The target was the head-tail adaptor protein from Eubacteriales.

Target sequence: MINVAEILYDPDLNQDFTVYRKTGTWTAGRYSETETPLSFTGVILPANAKEINQFPEGDRVTGMMKFFSEREIYVTRSNDEGKGTSDQILWSGHRYRIINVKPYKDYGYYRAFGVYMDGE

Starting minibinder sequence: MDIEELLEIVEELYRALRAGDKERAEKLAEKVAKMLEELKKEVEDDEDLFESAEALIKRINDYLKDGDNSGLKFAIFKFIPELTEYIDQ

Backbone model:
Amino acid sequence: MINVAEILYDPDLNQDFTVYRKTGTWTAGRYSETETPLSFTGVILPANAKEINQFPEGDRVTGMMKFFSEREIYVTRSNDEGKGTSDQILWSGHRYRIINVKPYKDYGYYRAFGVYMDGE
Amino acid sequence: MDIEELLEIVEELYRALRAGDKERAEKLAEKVAKMLEELKKEVEDDEDLFESAEALIKRINDYLKDGDNSGLKFAIFKFIPELTEYIDQ
């Protein structure tokens, strides 16, 4: 069995980052969103040229990062588990808005692409 | 070539590096480099995978000279996502 997630626990390679998760709730007929900070550990790499060119809303000059995590990272959703806008990842003093997440179930991890949020 | 077998051998190399088993790591590194040269012939149309394979080969050769365990582990991790995305296509 191939388990790439084992690498995500290697302290020589991984680092901590904060995921800010927005969750929508209904209370007394009103919708609101809360933002919850979550501590993740994983590997962070810059996106390559092929990956950057796949996304039309891409900020190809500002920088796109990919985040590898055993824990799921969310894009904007409205499903049975609830509603919420995409996760934002705080890394190296900046927030990255998640635009795409791919589960690699057979390899035990998720890969997320985030774009740099200017002006936060 | 059997690309899933390559992924398994690369994982074995990573585990040998993590365990500090230098003799096993060196043998596996030589095997991986040979398999990567064959991979490059089959994936010339995927520039990112081709370049990632070349980078890993170069880092393996450097490892065999300098013994930089962490550098090779990092190169392996950069390579694995490129390979898994290729398989998943």

All structures and binding outcomes here were computed, and none was checked by experiment.

D48E, in helix 3 of the binder, was predicted to leave binding about the same. Asp48 had rested against target Lys50, whereas the longer glutamate hydrogen-bonded to target Gln54, apparently an even exchange. The starting design remained the current lead.

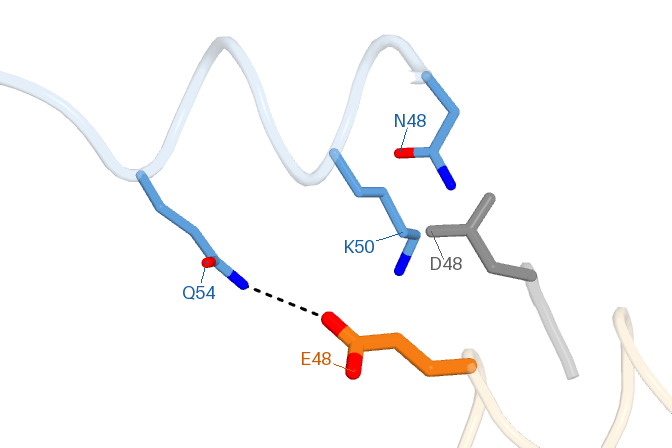
D48E, with the old side chain in gray, the new one in orange, and target Asn48, Lys50 and Gln54 in blue. Throughout, dashed lines are the polar contacts of just the one model drawn; only those that persist from model to model count as bonds in the text.

R18A, in helix 1, was expected neither to help nor to hurt and was not kept. Arg18 had hydrogen-bonded to the backbone of target Glu6 and touched target Asp10. Alanine made no lasting contact, suggesting that these interactions were dispensable or were offset by a new hydrogen bond from binder Asp88 to target Tyr107.

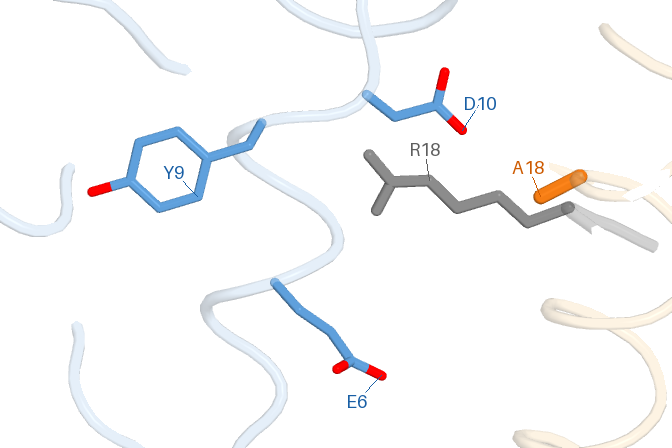
R18A beside target Glu6, Tyr9 and Asp10.

The helix 4 mutation I87V made little difference to predicted binding and was set aside. Ile87 had only grazed target Tyr107, so there was probably little to lose when the shorter valine fell out of contact.

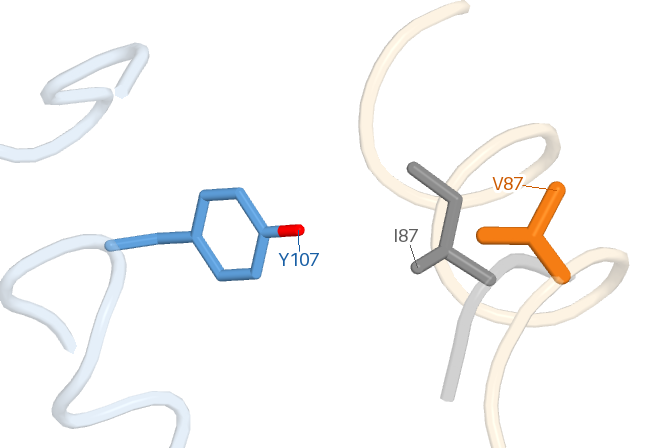
I87V beside target Tyr107.

E11L, in helix 1, was predicted to improve binding greatly, and this mutant became the current lead. Glu11 had touched target Ile2 and hydrogen-bonded to the backbone of target Asn3. Leucine instead lay against the target's hydrophobic Ile2, Val4 and Ile7. The gain may have come from this nonpolar packing, from removing a negative charge near target Glu6, or from both.

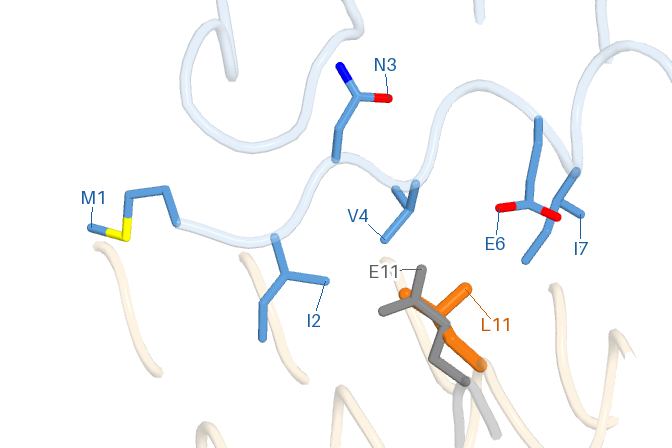
E11L with target Ile2, Asn3, Val4, Glu6 and Ile7.

Adding I80M in helix 4 was expected to hurt binding severely, and the mutation was discarded. Ile80 had packed against target Val4. Methionine reached both Val4 and Ile7 of the target, but binder Leu11 lost its contact with Val4. The longer, more flexible side chain may have disturbed a patch that branched isoleucine already fitted well.

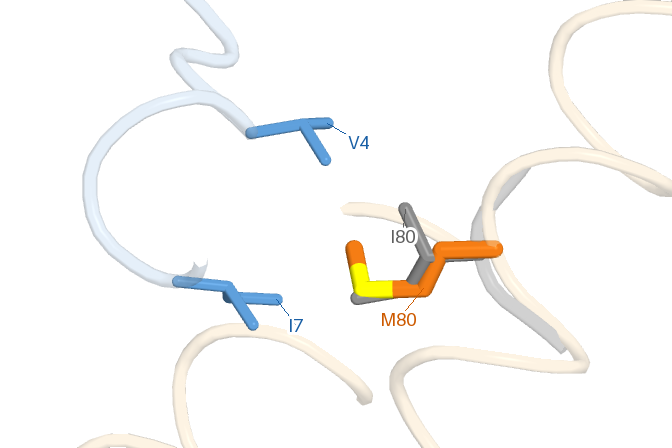
I80M with target Val4 and Ile7.

F74L, also in helix 4, was predicted to improve binding, making E11L+F74L the current lead. Phe74 had contacted target Leu13 and Leu45. Leucine kept only the Leu13 contact, while binder Lys78 settled against target Leu45. A smaller hydrophobic residue possibly let the helix sit more comfortably on this surface.

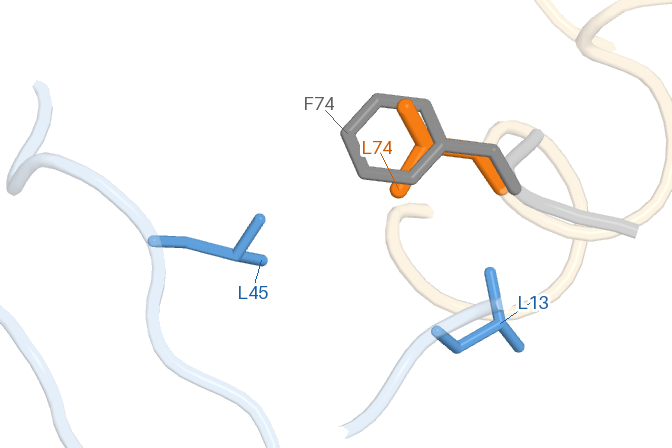
F74L with target Leu13 and Leu45.

The neighboring mutation K73R was predicted to impair binding and was not retained. Arginine preserved the salt bridges from Lys73 to target Asp10 and Asp12, but no longer packed against target Asp10 or Leu13. Binder Leu11 also lost touch with target Ile7. These losses may have outweighed new contacts from binder Arg18 and Ser70 to the same aspartates.

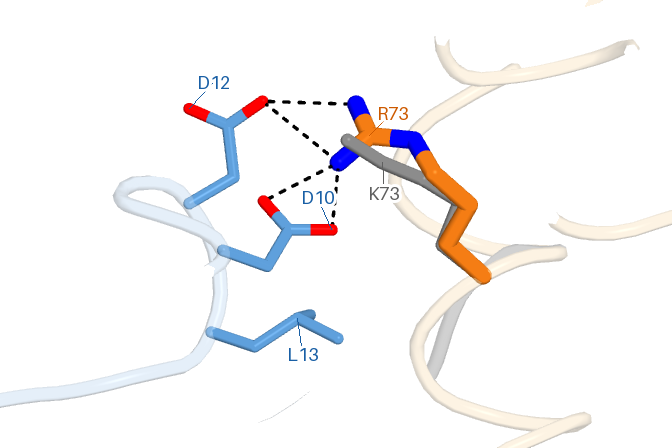
K73R with target Asp10, Asp12 and Leu13.

In helix 1, R15Q was expected to hurt binding badly, so the current lead stood. Arg15 had lain against target Glu6 and formed a salt bridge with it, whereas the shorter, neutral glutamine scarcely reached it. This pointed to an important role for the charge pair.

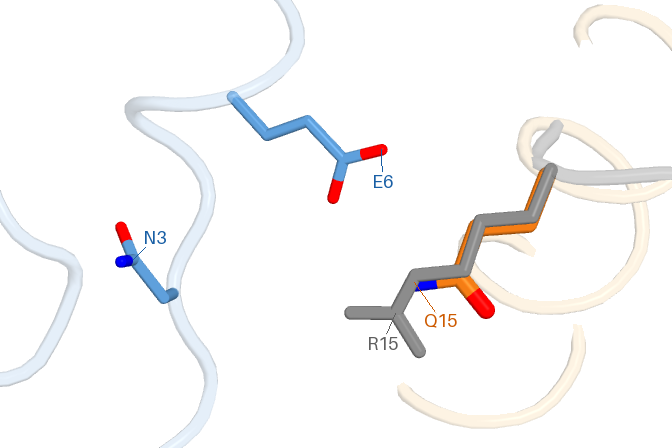
R15Q near target Asn3 and Glu6.

P81T was expected to help binding, and the current lead became E11L+F74L+P81T. Proline and threonine both packed against target Phe68, so the contacts did not explain the gain. Because position 81 lay within helix 4, restoring the backbone amide hydrogen that proline lacks may have favored a more regular helix.

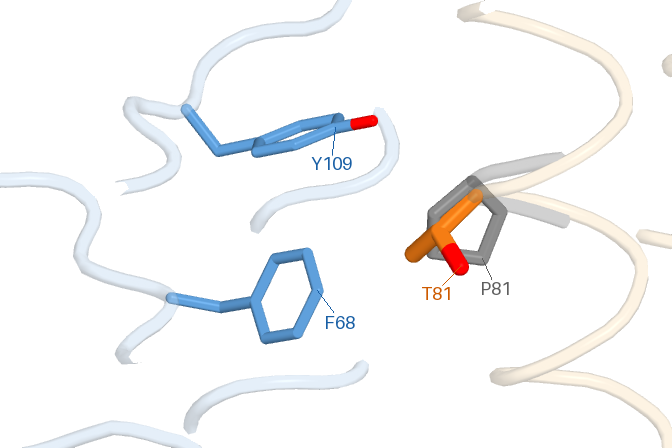
P81T near target Phe68 and Tyr109.

When K73R was tried on this new background, predicted binding hardly changed. Arginine again kept the salt bridges to target Asp10 and Asp12 and gave up the contact with target Leu13. It had offered no advantage in either setting, and Lys73 stayed.

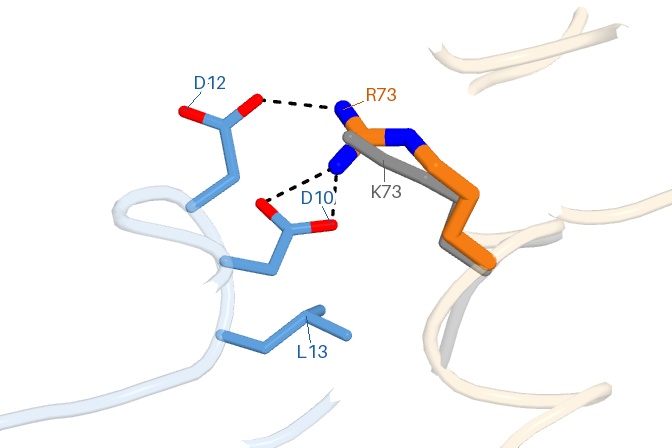
K73R on the Thr81 background, with target Asp10, Asp12 and Leu13.

No appreciable change in binding was predicted for D48N, which was not adopted. In the current lead, Asp48 hydrogen-bonded to target Asn48, while asparagine leaned on target Lys50 instead. The negative charge at this helix 3 position therefore seemed unnecessary.

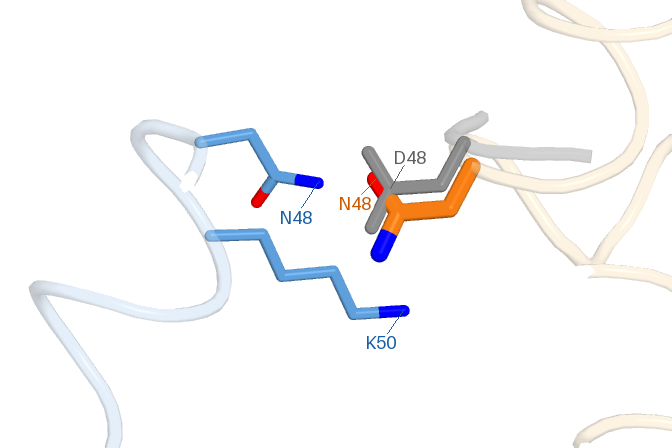
D48N near target Asn48 and Lys50.

S70T, in the loop before helix 4, was expected to be neutral for binding and was left out. Ser70 had no persistent target contact in the current lead, and threonine added a hydrogen bond to target Asp12. Such a bond may gain little over the bonds to water that it replaces.

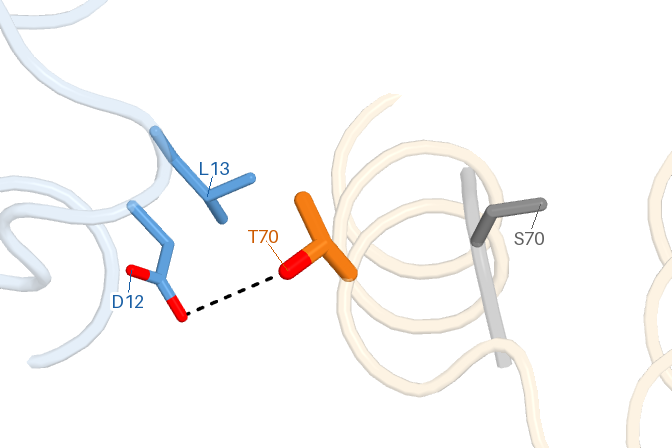
S70T near target Asp12 and Leu13, with the old binder superimposed on the new pose.

The T84K mutant was predicted to bind about as well as the current lead and did not replace it. Thr84, in helix 4, had touched target Tyr107 and hydrogen-bonded to target Tyr109. Lysine lay along target Tyr104 and Tyr107 and formed a salt bridge with target Asp106. Elsewhere, binder Glu82 gained a salt bridge to target Lys66 and binder Asp88 lost its bridge to target Lys102, so gains and losses plausibly canceled.

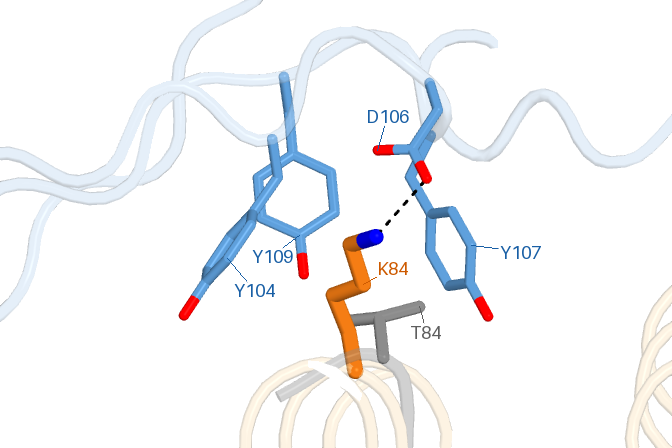
T84K with target Tyr104, Asp106, Tyr107 and Tyr109.

Near the end of helix 4, D88Q had no clear effect on predicted binding and was dropped. Glutamine traded the salt bridge with target Lys102 for a hydrogen bond to the backbone of target Pro103, while still packing against target Tyr104. Either polar arrangement appeared adequate.

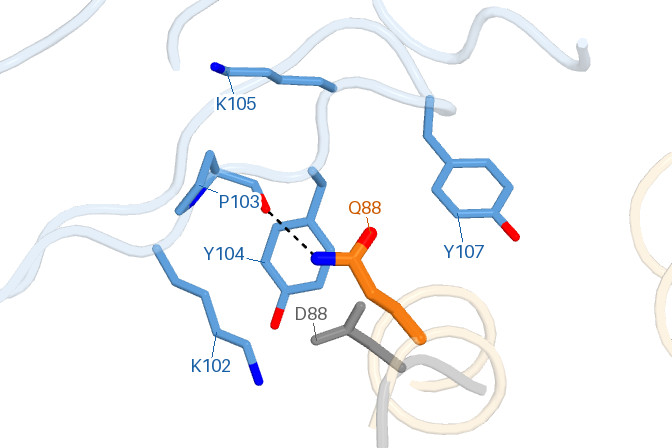
D88Q with target Lys102, Pro103 and Tyr104.

D48S was expected to leave binding essentially unchanged and was not carried forward. The short serine lost the hydrogen bond to target Asn48 and only brushed that residue. Together with the glutamate and asparagine mutants, this suggested that binder position 48 contributed little.

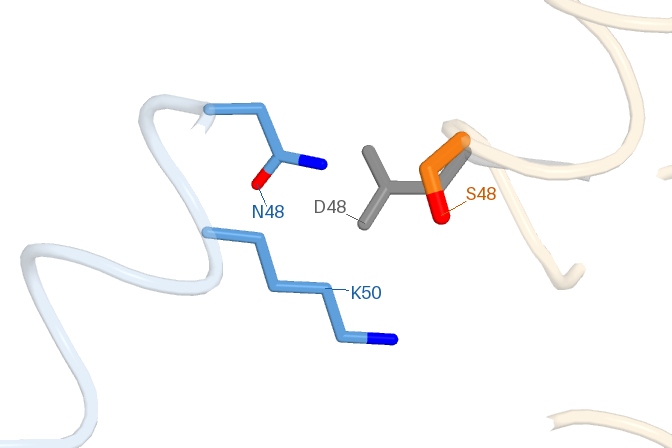
D48S near target Asn48 and Lys50.

With L11K, predicted binding stayed level with that of the current lead, and Leu11 was retained. Leucine at this stage packed only against target Ile7, whereas lysine hydrogen-bonded to the backbone of target Asn3 and formed a salt bridge with target Glu6. Since both residues served, the earlier gain from E11L may have owed more to removing the acid than to hydrophobic packing itself.

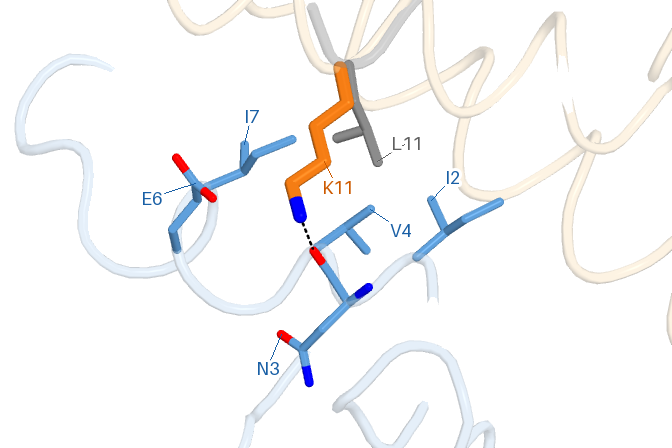
L11K with target Ile2, Asn3, Val4, Glu6 and Ile7.

T81W was predicted to impair binding and was rejected. Thr81 had touched only target Phe68, while tryptophan spread across target Lys66, Phe68, Tyr109 and Arg111, and binder Lys73 lost its packing against target Asp12. Despite its wider reach, the bulky ring may have shifted helix 4 or shielded charged target groups from water.

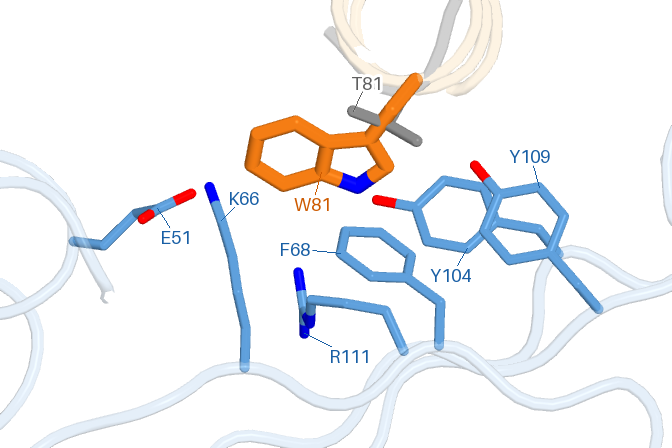
T81W with target Lys66, Phe68, Tyr109 and Arg111.

T84Y was expected to bring neither benefit nor harm, and Thr84 stayed. Tyrosine gave up the hydrogen bond to target Tyr109, formed another with the backbone of target Ile2, and packed against target Val4, Tyr107 and Tyr109. Meanwhile, binder Leu7 parted from target Tyr107 and binder Phe77 from target Leu45, which may have offset the added contacts.

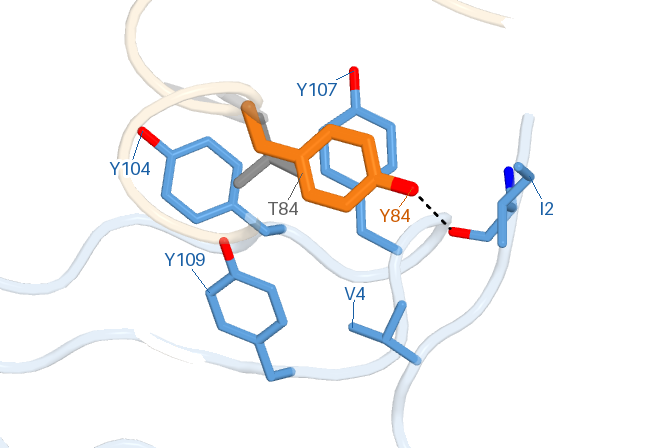
T84Y with target Ile2, Val4, Tyr107 and Tyr109.

The best design overall was E11L+F74L+P81T, which had a confidently modeled interface and was predicted to bind far better than the starting minibinder.

Final sequence: MDIEELLEIVLELYRALRAGDKERAEKLAEKVAKMLEELKKEVEDDEDLFESAEALIKRINDYLKDGDNSGLKLAIFKFITELTEYIDQ

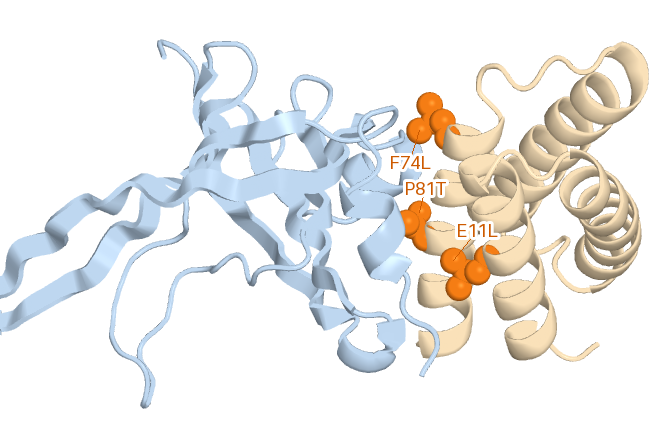
The final complex, with the target in pale blue, the binder in pale orange, and the E11L+F74L+P81T side chains as orange spheres.

Taken together, the predictions favored a binder whose helices 1 and 4 covered the target's hydrophobic surface and met its nearby acids with positive charges. On the nonpolar side, they preferred binder Ile80 against target Val4, binder Leu74 against target Leu13, and a small threonine at binder position 81 against target Phe68. Binder Phe77 spanned target Ile7, Leu8, Val43, Leu45 and Phe68, and binder Tyr14 covered target Glu6, Ile7 and Asp10, although neither aromatic residue was tested by mutation. Among the charges, the predictions favored binder Arg15 opposite target Glu6 and binder Lys73 opposite target Asp10 and Asp12, with either leucine or lysine at binder position 11.

Within the binder, the predictions disfavored glutamate at 11, glutamine at 15 and methionine at 80 most strongly. They also argued against phenylalanine at 74 and proline or tryptophan at 81, while arginine at 73 was at best neutral. Positions 18, 48, 70, 84, 87 and 88 tolerated the substitutions tried, and extra contacts alone did not reliably improve predicted binding.